Biochemist: The target is the BEN domain of vaccinia virus protein OPG067: EEDTLFIKQMVEQCVTSQELVEKVLKILFRDLFKSGEYKAYRYDDDVENGFIGLDTLKLNIVHDIVEPCMPVRRPVAKILCKEMVNKYFENPLHII

The starting antibody Fv is: VH: EVQLVQSGAEVKKPGSSVKVSCKASGGSSKYHQDSWVRQAPGQGLEWMGVIIAQLGHIDYAQKFQGRVTITADESTSTAYMELSSLRSEDTAVYYCARRALLSENGEIQYWGQGTLVTVSS VL: NFMLTQPHSVSESPGKTVTISCTRSSGDIGRNLVQWYQQRPGSAPTTVIYRNKKRASGVPDRFSGSIDSSSNSASLTISGLKTEDEADYYCQSLDKSIFSWVFGGGTKLTVL

The two are predicted to dock like this:
Amino acid sequence: EEDTLFIKQMVEQCVTSQELVEKVLKILFRDLFKSGEYKAYRYDDDVENGFIGLDTLKLNIVHDIVEPCMPVRRPVAKILCKEMVNKYFENPLHII
Amino acid sequence: EVQLVQSGAEVKKPGSSVKVSCKASGGSSKYHQDSWVRQAPGQGLEWMGVIIAQLGHIDYAQKFQGRVTITADESTSTAYMELSSLRSEDTAVYYCARRALLSENGEIQYWGQGTLVTVSS
Amino acid sequence: NFMLTQPHSVSESPGKTVTISCTRSSGDIGRNLVQWYQQRPGSAPTTVIYRNKKRASGVPDRFSGSIDSSSNSASLTISGLKTEDEADYYCQSLDKSIFSWVFGGGTKLTVL
């Protein structure tokens, strides 16, 4: 959040943007992963498939950390980040 | 591991166009970024533009805006760069370069072998 | 807009260590990730470092990358120099304000 040094160290440790997203998600949504409630959540609300949208304030933090590390324009970075978020929530055991 | 194989060398006259192809094999990323970079003899690397075909996104370097067209054919895993209104100063080796955007194996830039384009009268 | 400036050439003896600098003219070097490419004579570039410090697959651990905020520069350090390291080296970053790849001018490494 405000710990710039911690964020820089985390970015330094990652070999991919996906790995960075996953680390940030585990911190910001820690309670959802520990409780198992993550299974009911995705990036956006999805009533037809029964998913609850994730906290947008926390998602904005994810975007702010990850976007500078991506070699694309901001709107493209947002699309890719959303995919990385949903991929992780769908199967958090698929850590690369 | 991504391998990029480019089309063969070309000799062109001023005023004409050239279209260089770059066929990719290997890799499993859903999204990738293909860039074109050229290198005049004895000179450094110069970026020309980029395509993310899966998202319909293309950017060109300002210097080449209006003369360069970058396209891709996803069904053949091939990117193309066409440079028009060729001048002797366009004599260079043209490289394609690919980087995965969502990758299990890192975001390493892979390079094609290069295509020499010689423009002479 | 920023430029990346590299020394034109560096040289050093086998077994020694060399550092190639890459100085960003404006804005913070840490704002955008830096890549390093090696180009041997007559060959295409290959990636040696990406994401500032990460070695590409197959690159020996004697290659390392670093960022120095005080000098606003990135560095490629090659220890235990071998004659096979003789090549041109380019740093590269992305200027997101104009969405343009920025290459350094290149550094010729000679191993004597």
């Amino acid at each position: 959040e405000e710990d710039t040094l911690f964020i820089k160290q985390m970015v330094e440790q990652c070999v991919t943007s996906q790995e960075l997203v996953e680390k940030v998600l585990k911190i910001l949504f820690r309670d959802l992963f520990k409780s198992g409630e993550y299974k009911a959540y995705r990036y956006d609300d999805d009533v037809e498939n029964g998913f609850i949208g994730l906290d947008t304030l926390k998602l904005n933090i994810v975007h702010d950390i990850v976007e500078p590390c991506m070699p694309v324009r901001r709107p493209v970075a947002k699309i890719l980040c959303k995919e990385m978020v949903n991929k992780y929530f769908e199967n958090p055991l698929h850590i690369i | 591991e991504v391998q990029l194989v480019q089309s063969g060398a070309e000799v062109k006259k001023p005023g004409s166009s050239v279209k260089v192809s770059c066929k990719a094999s290997g890799g499993s990323s859903k999204y990738h970024q293909d860039s074109w970079v050229r290198q005049a003899p004895g000179q450094g690397l110069e970026w020309m533009g980029v395509i993310i075909a899966q998202l319909g996104h293309i950017d060109y370097a300002q210097k080449f805006q209006g003369r360069v067209t970058i396209t891709a054919d996803e069904s053949t895993s091939t990117a193309y760069m066409e440079l028009s209104s060729l001048r002797s100063e366009d004599t260079a080796v043209y490289y394609c370069a690919r980087r995965a955007l969502l990758s299990e194996n890192g975001e390493i830039q892979y390079w094609g072998q290069g295509t020499l384009v010689t423009v002479s009268s | 807009n920023f430029m990346l400036t590299q020394p034109h050439s560096v040289s050093e003896s086998p077994g020694k260590t060399v550092t190639i600098s890459c100085t960003r003219s404006s804005g913070d070097i840490g704002r955008n990730l830096v890549q390093w490419y090696q180009q041997r004579p007559g060959s295409a570039p290959t990636t040696v470092i990406y994401r500032n410090k990460k070695r590409a697959s197959g690159v020996p651990d004697r290659f390392s990358g670093s960022i120095d905020s005080s000098s606003n520069s990135a560095s490629l350090t090659i220890s235990g120099l071998k004659t096979e390291d003789e090549a041109d080296y380019y740093c590269q970053s992305l200027d997101k304000s104009i969405f343009s790849w920025v290459f350094g001018g290149g550094t010729k490494l000679t191993v004597l």

Where do they meet?

Structural biologist: The antibody covers the target's loops around Val15 and Pro71 and the helix bearing Leu80 and Glu83. Every structure and binding effect here is predicted, not measured. Numbering is sequential along each chain, and residues without a heavy-chain or light-chain label are the target's.

Biochemist: What comes of arginine in place of both light-chain Lys53 and Lys96?

Structural biologist: The lysines form salt bridges with Glu12 and Glu67, respectively, and the second also hydrogen-bonds to target backbone. Computed binding holds steady, so the starting design remains our reference for comparison. The arginines keep the Glu12 bridge and backbone bonds, while new Pro68 contacts may offset the lost Glu67 bridge.

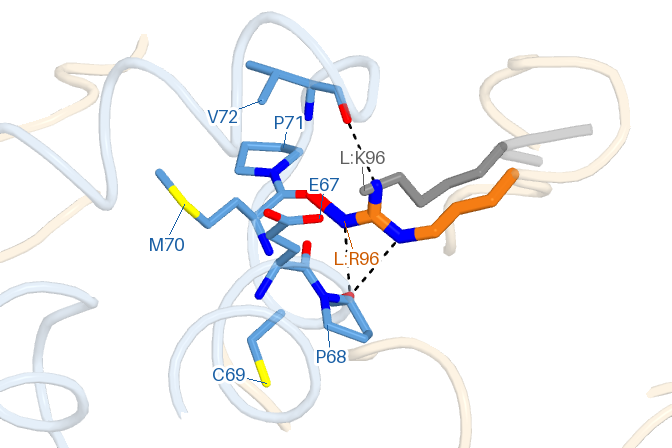
Arginine (orange) in place of light-chain Lys96 (gray), with target residues Glu67 through Val72 (blue). In every panel, a dashed line is a polar contact in that particular model; the description keeps to bonds found in a majority of the models.

Biochemist: And isoleucine in place of heavy-chain Leu102, with aspartate in place of heavy-chain Glu104?

Structural biologist: The leucine rests against Leu80, Glu83 and Met84; the glutamate grazes Lys87. Computed binding goes up, and this becomes the reference. Isoleucine keeps Leu80 and Met84, aspartate bridges to Lys87, and the heavy-chain Ser103 backbone bonds to Thr16. The loop may sit better, though neither mutation earns separate credit.

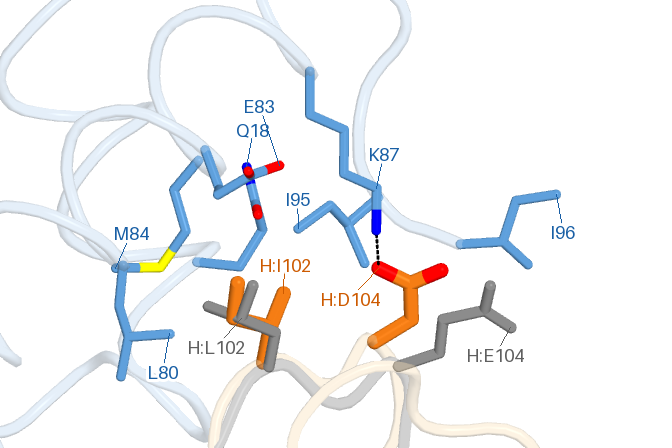
Isoleucine and aspartate in place of heavy-chain Leu102 and Glu104, near target Leu80, Met84 and Lys87.

Biochemist: What about aspartate in place of both light-chain Arg51 and Phe99?

Structural biologist: The arginine bonds to the Cys14 backbone and lies against Val15 and Thr16; the phenylalanine covers Pro71 through Arg73. Computed binding goes down sharply, and no reliable pose emerges. Short, charged side chains probably cannot replace that packing.

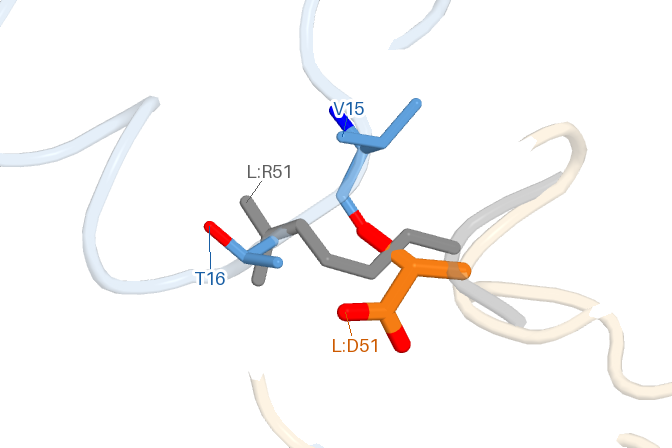
Aspartate in place of light-chain Arg51, near target Val15 and Thr16, with the old binder overlaid on the new pose.

Biochemist: Histidine in place of heavy-chain Glu107?

Structural biologist: The glutamate touches Thr16 and hydrogen-bonds to Ser17. This design underperforms in silico. Histidine keeps the Ser17 bonds, but the loop loses its Thr16 contacts and Lys87 bridge, suggesting that the ring displaces its neighbours.

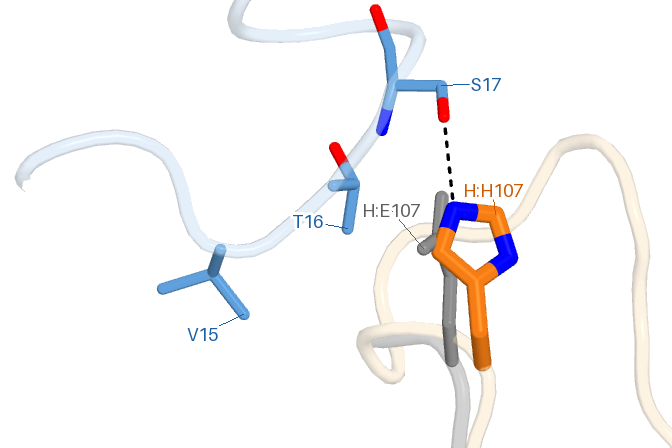
Histidine in place of heavy-chain Glu107, beside target Thr16 and Ser17.

Biochemist: How about phenylalanine in place of heavy-chain Tyr31, plus serine in place of heavy-chain Gln33?

Structural biologist: The tyrosine packs against Leu80 and Glu83, hydrogen-bonding to the latter; the glutamine bonds to the Pro71 backbone. Computed binding goes down. Phenylalanine preserves the packing, but serine makes no lasting contact, probably being too short.

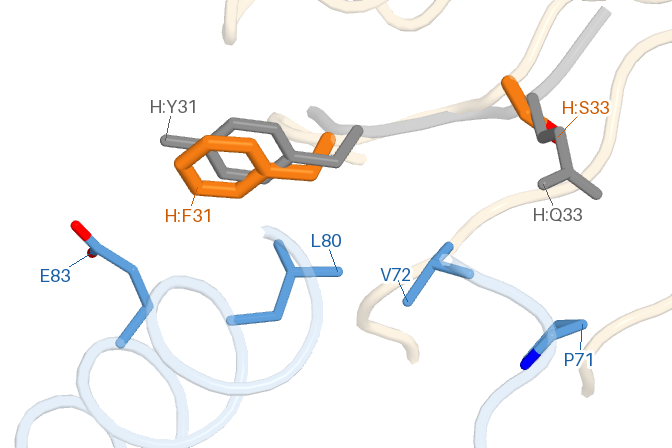
Phenylalanine and serine in place of heavy-chain Tyr31 and Gln33, with target Pro71, Leu80 and Glu83.

Biochemist: Arginine in place of heavy-chain Gln33, and proline in place of heavy-chain Asp104?

Structural biologist: The originals supply the Pro71 backbone bond and the Lys87 bridge. The design underperforms badly in silico. Both interactions disappear: arginine merely leans on Pro71, and proline skims Thr16 and Gln18. Either loss could matter, as could the added bulk beside Pro71.

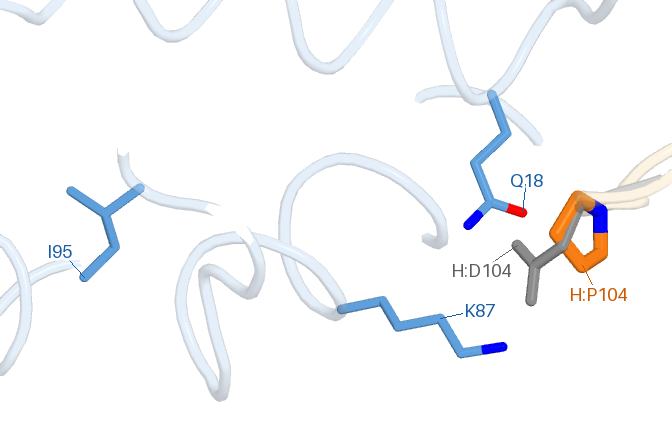
Proline in place of heavy-chain Asp104, near target Gln18 and Lys87.

Biochemist: What of valine in place of light-chain Arg31, with tyrosine in place of light-chain Arg51?

Structural biologist: The first arginine only brushes Pro68; the second holds the Cys14 backbone. Computed binding goes down. Valine stays peripheral, while tyrosine covers Val15 and Thr16 without the Cys14 bond, a plausible cause.

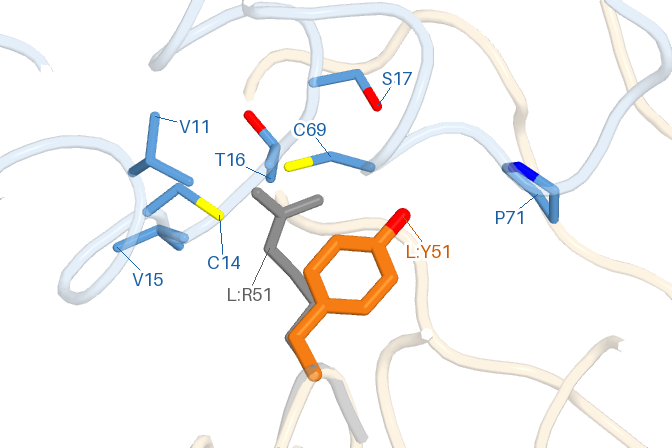
Tyrosine in place of light-chain Arg51, with target Cys14, Val15 and Thr16.

Biochemist: And phenylalanine in place of heavy-chain Tyr31 alone?

Structural biologist: The tyrosine, again, meets Leu80 and bonds to Glu83. This design outperforms in silico and becomes the reference. The ring still packs against both, so the hydroxyl's bond perhaps does not repay the cost of shedding water. That also implicates serine in the earlier pairing.

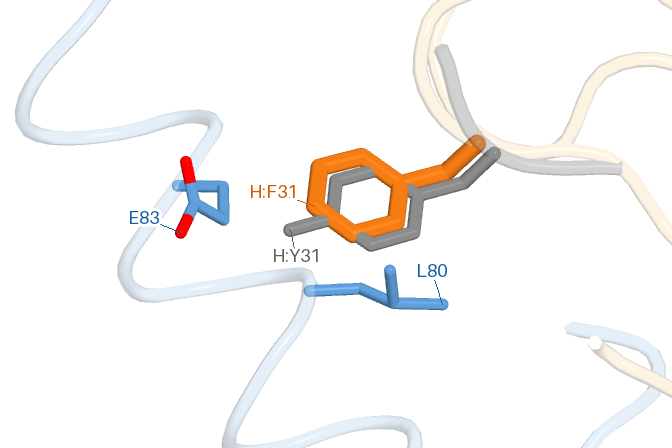
Phenylalanine in place of heavy-chain Tyr31, beside target Leu80 and Glu83.

Biochemist: Tyrosine in place of heavy-chain Asn105, phenylalanine in place of light-chain Leu33, and arginine in place of light-chain Lys96?

Structural biologist: The asparagine grazes Thr16, the leucine contacts Cys69, and the lysine engages Glu67 and nearby backbone. Computed binding is essentially unchanged, so none is kept. Tyrosine remains marginal, phenylalanine adds Val11, and arginine trades Glu67 for Pro68. The effects may be small or cancel.

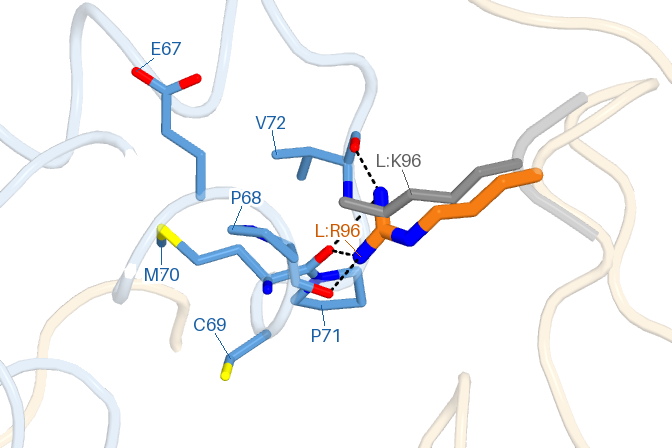
Arginine in place of light-chain Lys96, along target Glu67 through Val72.

Biochemist: What about phenylalanine in place of both light-chain Leu33 and Trp101, with histidine in place of light-chain Lys54?

Structural biologist: The leucine touches Cys69, the tryptophan has no stable target contact, and the lysine meets Val15 and the Glu12 backbone. Computed binding goes up, and all three mutations enter the reference. Light-chain Phe33 adds Val11, histidine adds Gln13, and light-chain Phe101 just reaches Pro71. Broader packing may outweigh the lost salt bridges to Glu12 and Glu67, but no mutation is isolated.

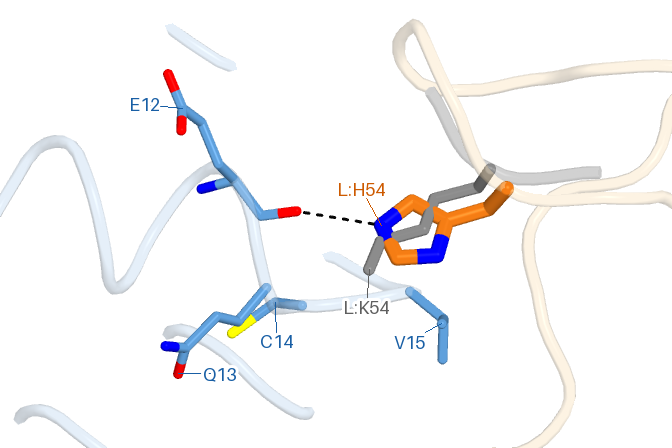
Histidine in place of light-chain Lys54, beside target Glu12 through Val15.

Biochemist: Valine in place of heavy-chain Ile52?

Structural biologist: The isoleucine scarcely reaches Val72 and Val76. The design ties in silico, leaving the reference unchanged. Valine still brushes Val72, so the missing carbon apparently contributes little.

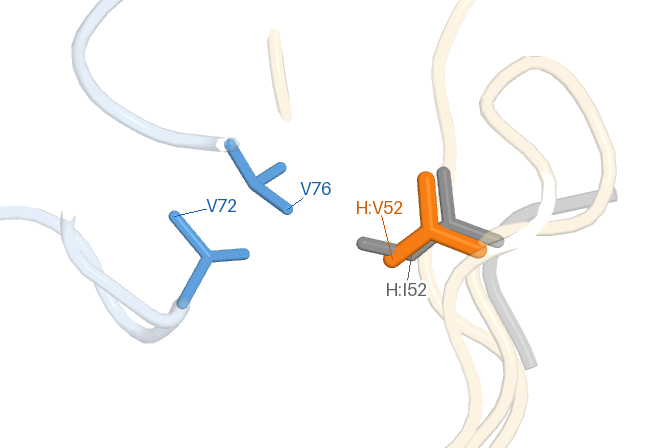
Valine in place of heavy-chain Ile52, near target Val72 and Val76.

Biochemist: And glycine in place of heavy-chain Ile52, with tyrosine in place of light-chain Phe101?

Structural biologist: Both existing residues only skim the target. Computed binding stays level, and the reference stands. Glycine loses contact and tyrosine grazes Pro71, suggesting that neither position bears much load.

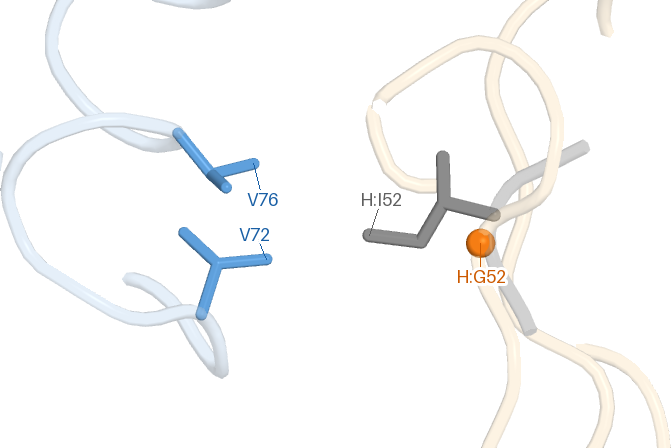
Glycine in place of heavy-chain Ile52, near target Val72 and Val76.

Biochemist: Glutamate in place of heavy-chain Lys30, histidine in place of heavy-chain Asp104, and tyrosine in place of light-chain Phe99?

Structural biologist: In this reference the lysine has no steady partner, the aspartate bridges to Lys87 while close to Glu22, and the phenylalanine covers Pro71 through Arg73. The design underperforms in silico. Histidine and tyrosine gain hydrogen bonds, and glutamate pairs with Lys87 but approaches Glu83. That repulsion may contribute, though the contacts do not settle it.

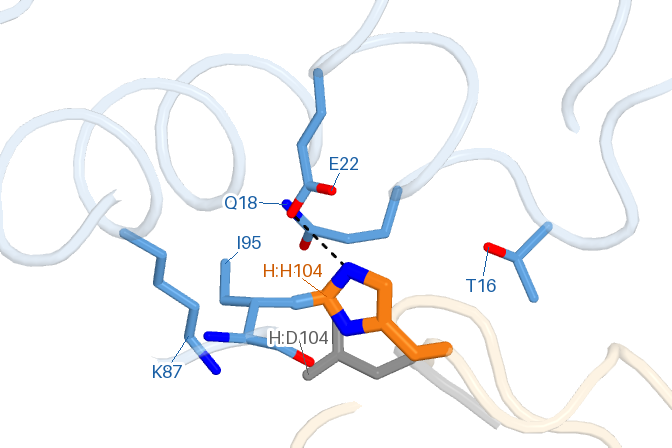
Histidine in place of heavy-chain Asp104, among target Gln18, Glu22, Lys87 and Ile95.

Biochemist: How about tyrosine in place of heavy-chain Arg99, and asparagine in place of heavy-chain Ser103?

Structural biologist: The arginine rests on Pro71, and the serine's backbone bonds to Thr16. Computed binding goes down slightly. Both interactions survive, so the contacts offer no clear explanation.

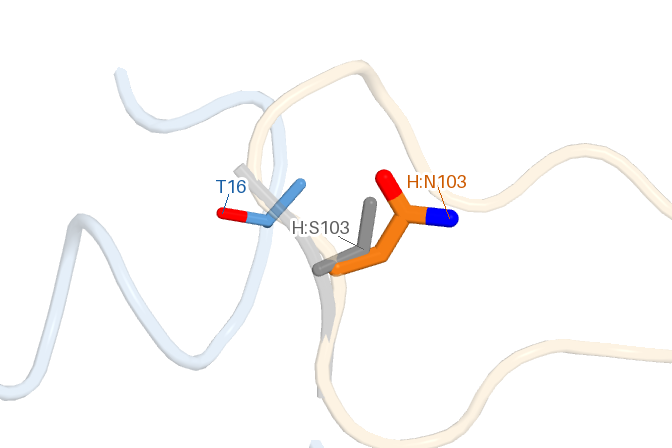
Asparagine in place of heavy-chain Ser103, beside target Thr16.

Biochemist: Proline in place of heavy-chain Asp104, by itself?

Structural biologist: The aspartate sits near both attractive Lys87 and repulsive Glu22. Computed binding hardly moves, and the reference keeps aspartate. Proline settles against Gln18, perhaps breaking even by shedding both charge interactions. Although the reference has changed, this points to arginine at heavy-chain position 33 in the earlier large drop.

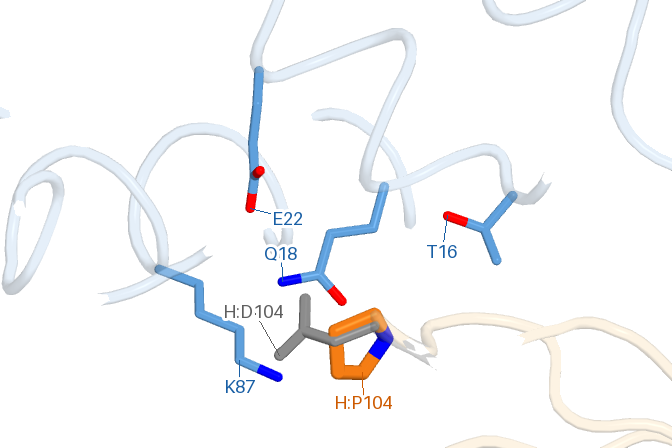
Proline in place of heavy-chain Asp104, with target Gln18, Glu22 and Lys87.

Biochemist: Leucine in place of heavy-chain Phe31, tryptophan in place of heavy-chain His57, and tyrosine in place of light-chain Arg51?

Structural biologist: The phenylalanine contacts Leu80 and Glu83, the histidine Arg73 and Val76, and the arginine Cys14 through Thr16. Computed binding goes down steeply, with no trustworthy pose to inspect. Disturbing these separate patches together may be too much.

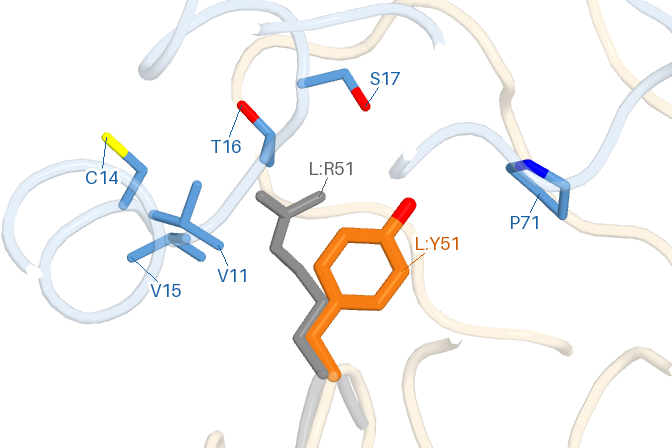
Tyrosine in place of light-chain Arg51, near target Cys14, Val15 and Thr16.

Biochemist: Which design comes out best overall?

Structural biologist: The one carrying heavy-chain Phe31, Ile102 and Asp104 with light-chain Phe33, His54 and Phe101. It far outperforms the start in silico, with a confidently predicted interface. Its sequence is: VH: EVQLVQSGAEVKKPGSSVKVSCKASGGSSKFHQDSWVRQAPGQGLEWMGVIIAQLGHIDYAQKFQGRVTITADESTSTAYMELSSLRSEDTAVYYCARRALISDNGEIQYWGQGTLVTVSS VL: NFMLTQPHSVSESPGKTVTISCTRSSGDIGRNFVQWYQQRPGSAPTTVIYRNKHRASGVPDRFSGSIDSSSNSASLTISGLKTEDEADYYCQSLDKSIFSFVFGGGTKLTVL

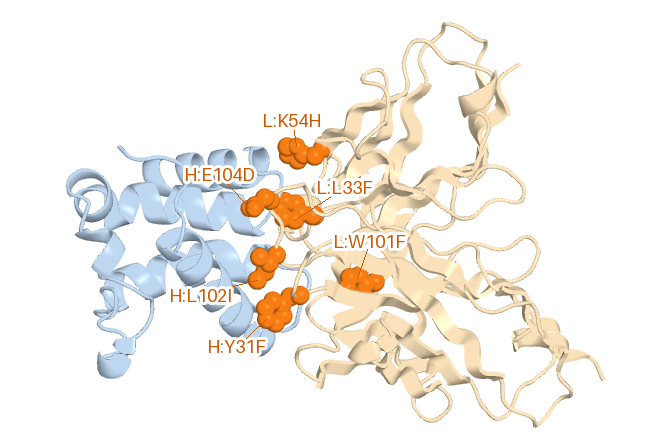
The final complex, with the target pale blue, the antibody pale orange and mutated side chains as orange spheres.

Biochemist: So what does this target want from a binder?

Structural biologist: The predictions favor nonpolar side chains against the Leu80 helix, from heavy-chain Phe31, Leu101 and Ile102. The favored design also sets rings against the target: light-chain Phe33 on Val11 and Cys69, light-chain His54 on Gln13 and Val15, and light-chain Phe99 over the Pro71 loop. Hydrogen-bonding partners seem to need the right reach and shape: heavy-chain Gln33 for the Pro71 backbone, heavy-chain Glu107 for Ser17, and light-chain Arg51 for the Cys14 backbone. Many of these preferences rest on combined mutations or contacts alone.

Heavy-chain position 52 tolerates smaller residues, and heavy-chain position 104 accepts proline. The predictions argue against replacing those hydrogen-bonding partners, putting aspartates on the two target loops and, more tentatively, adding negative charge beside Glu83.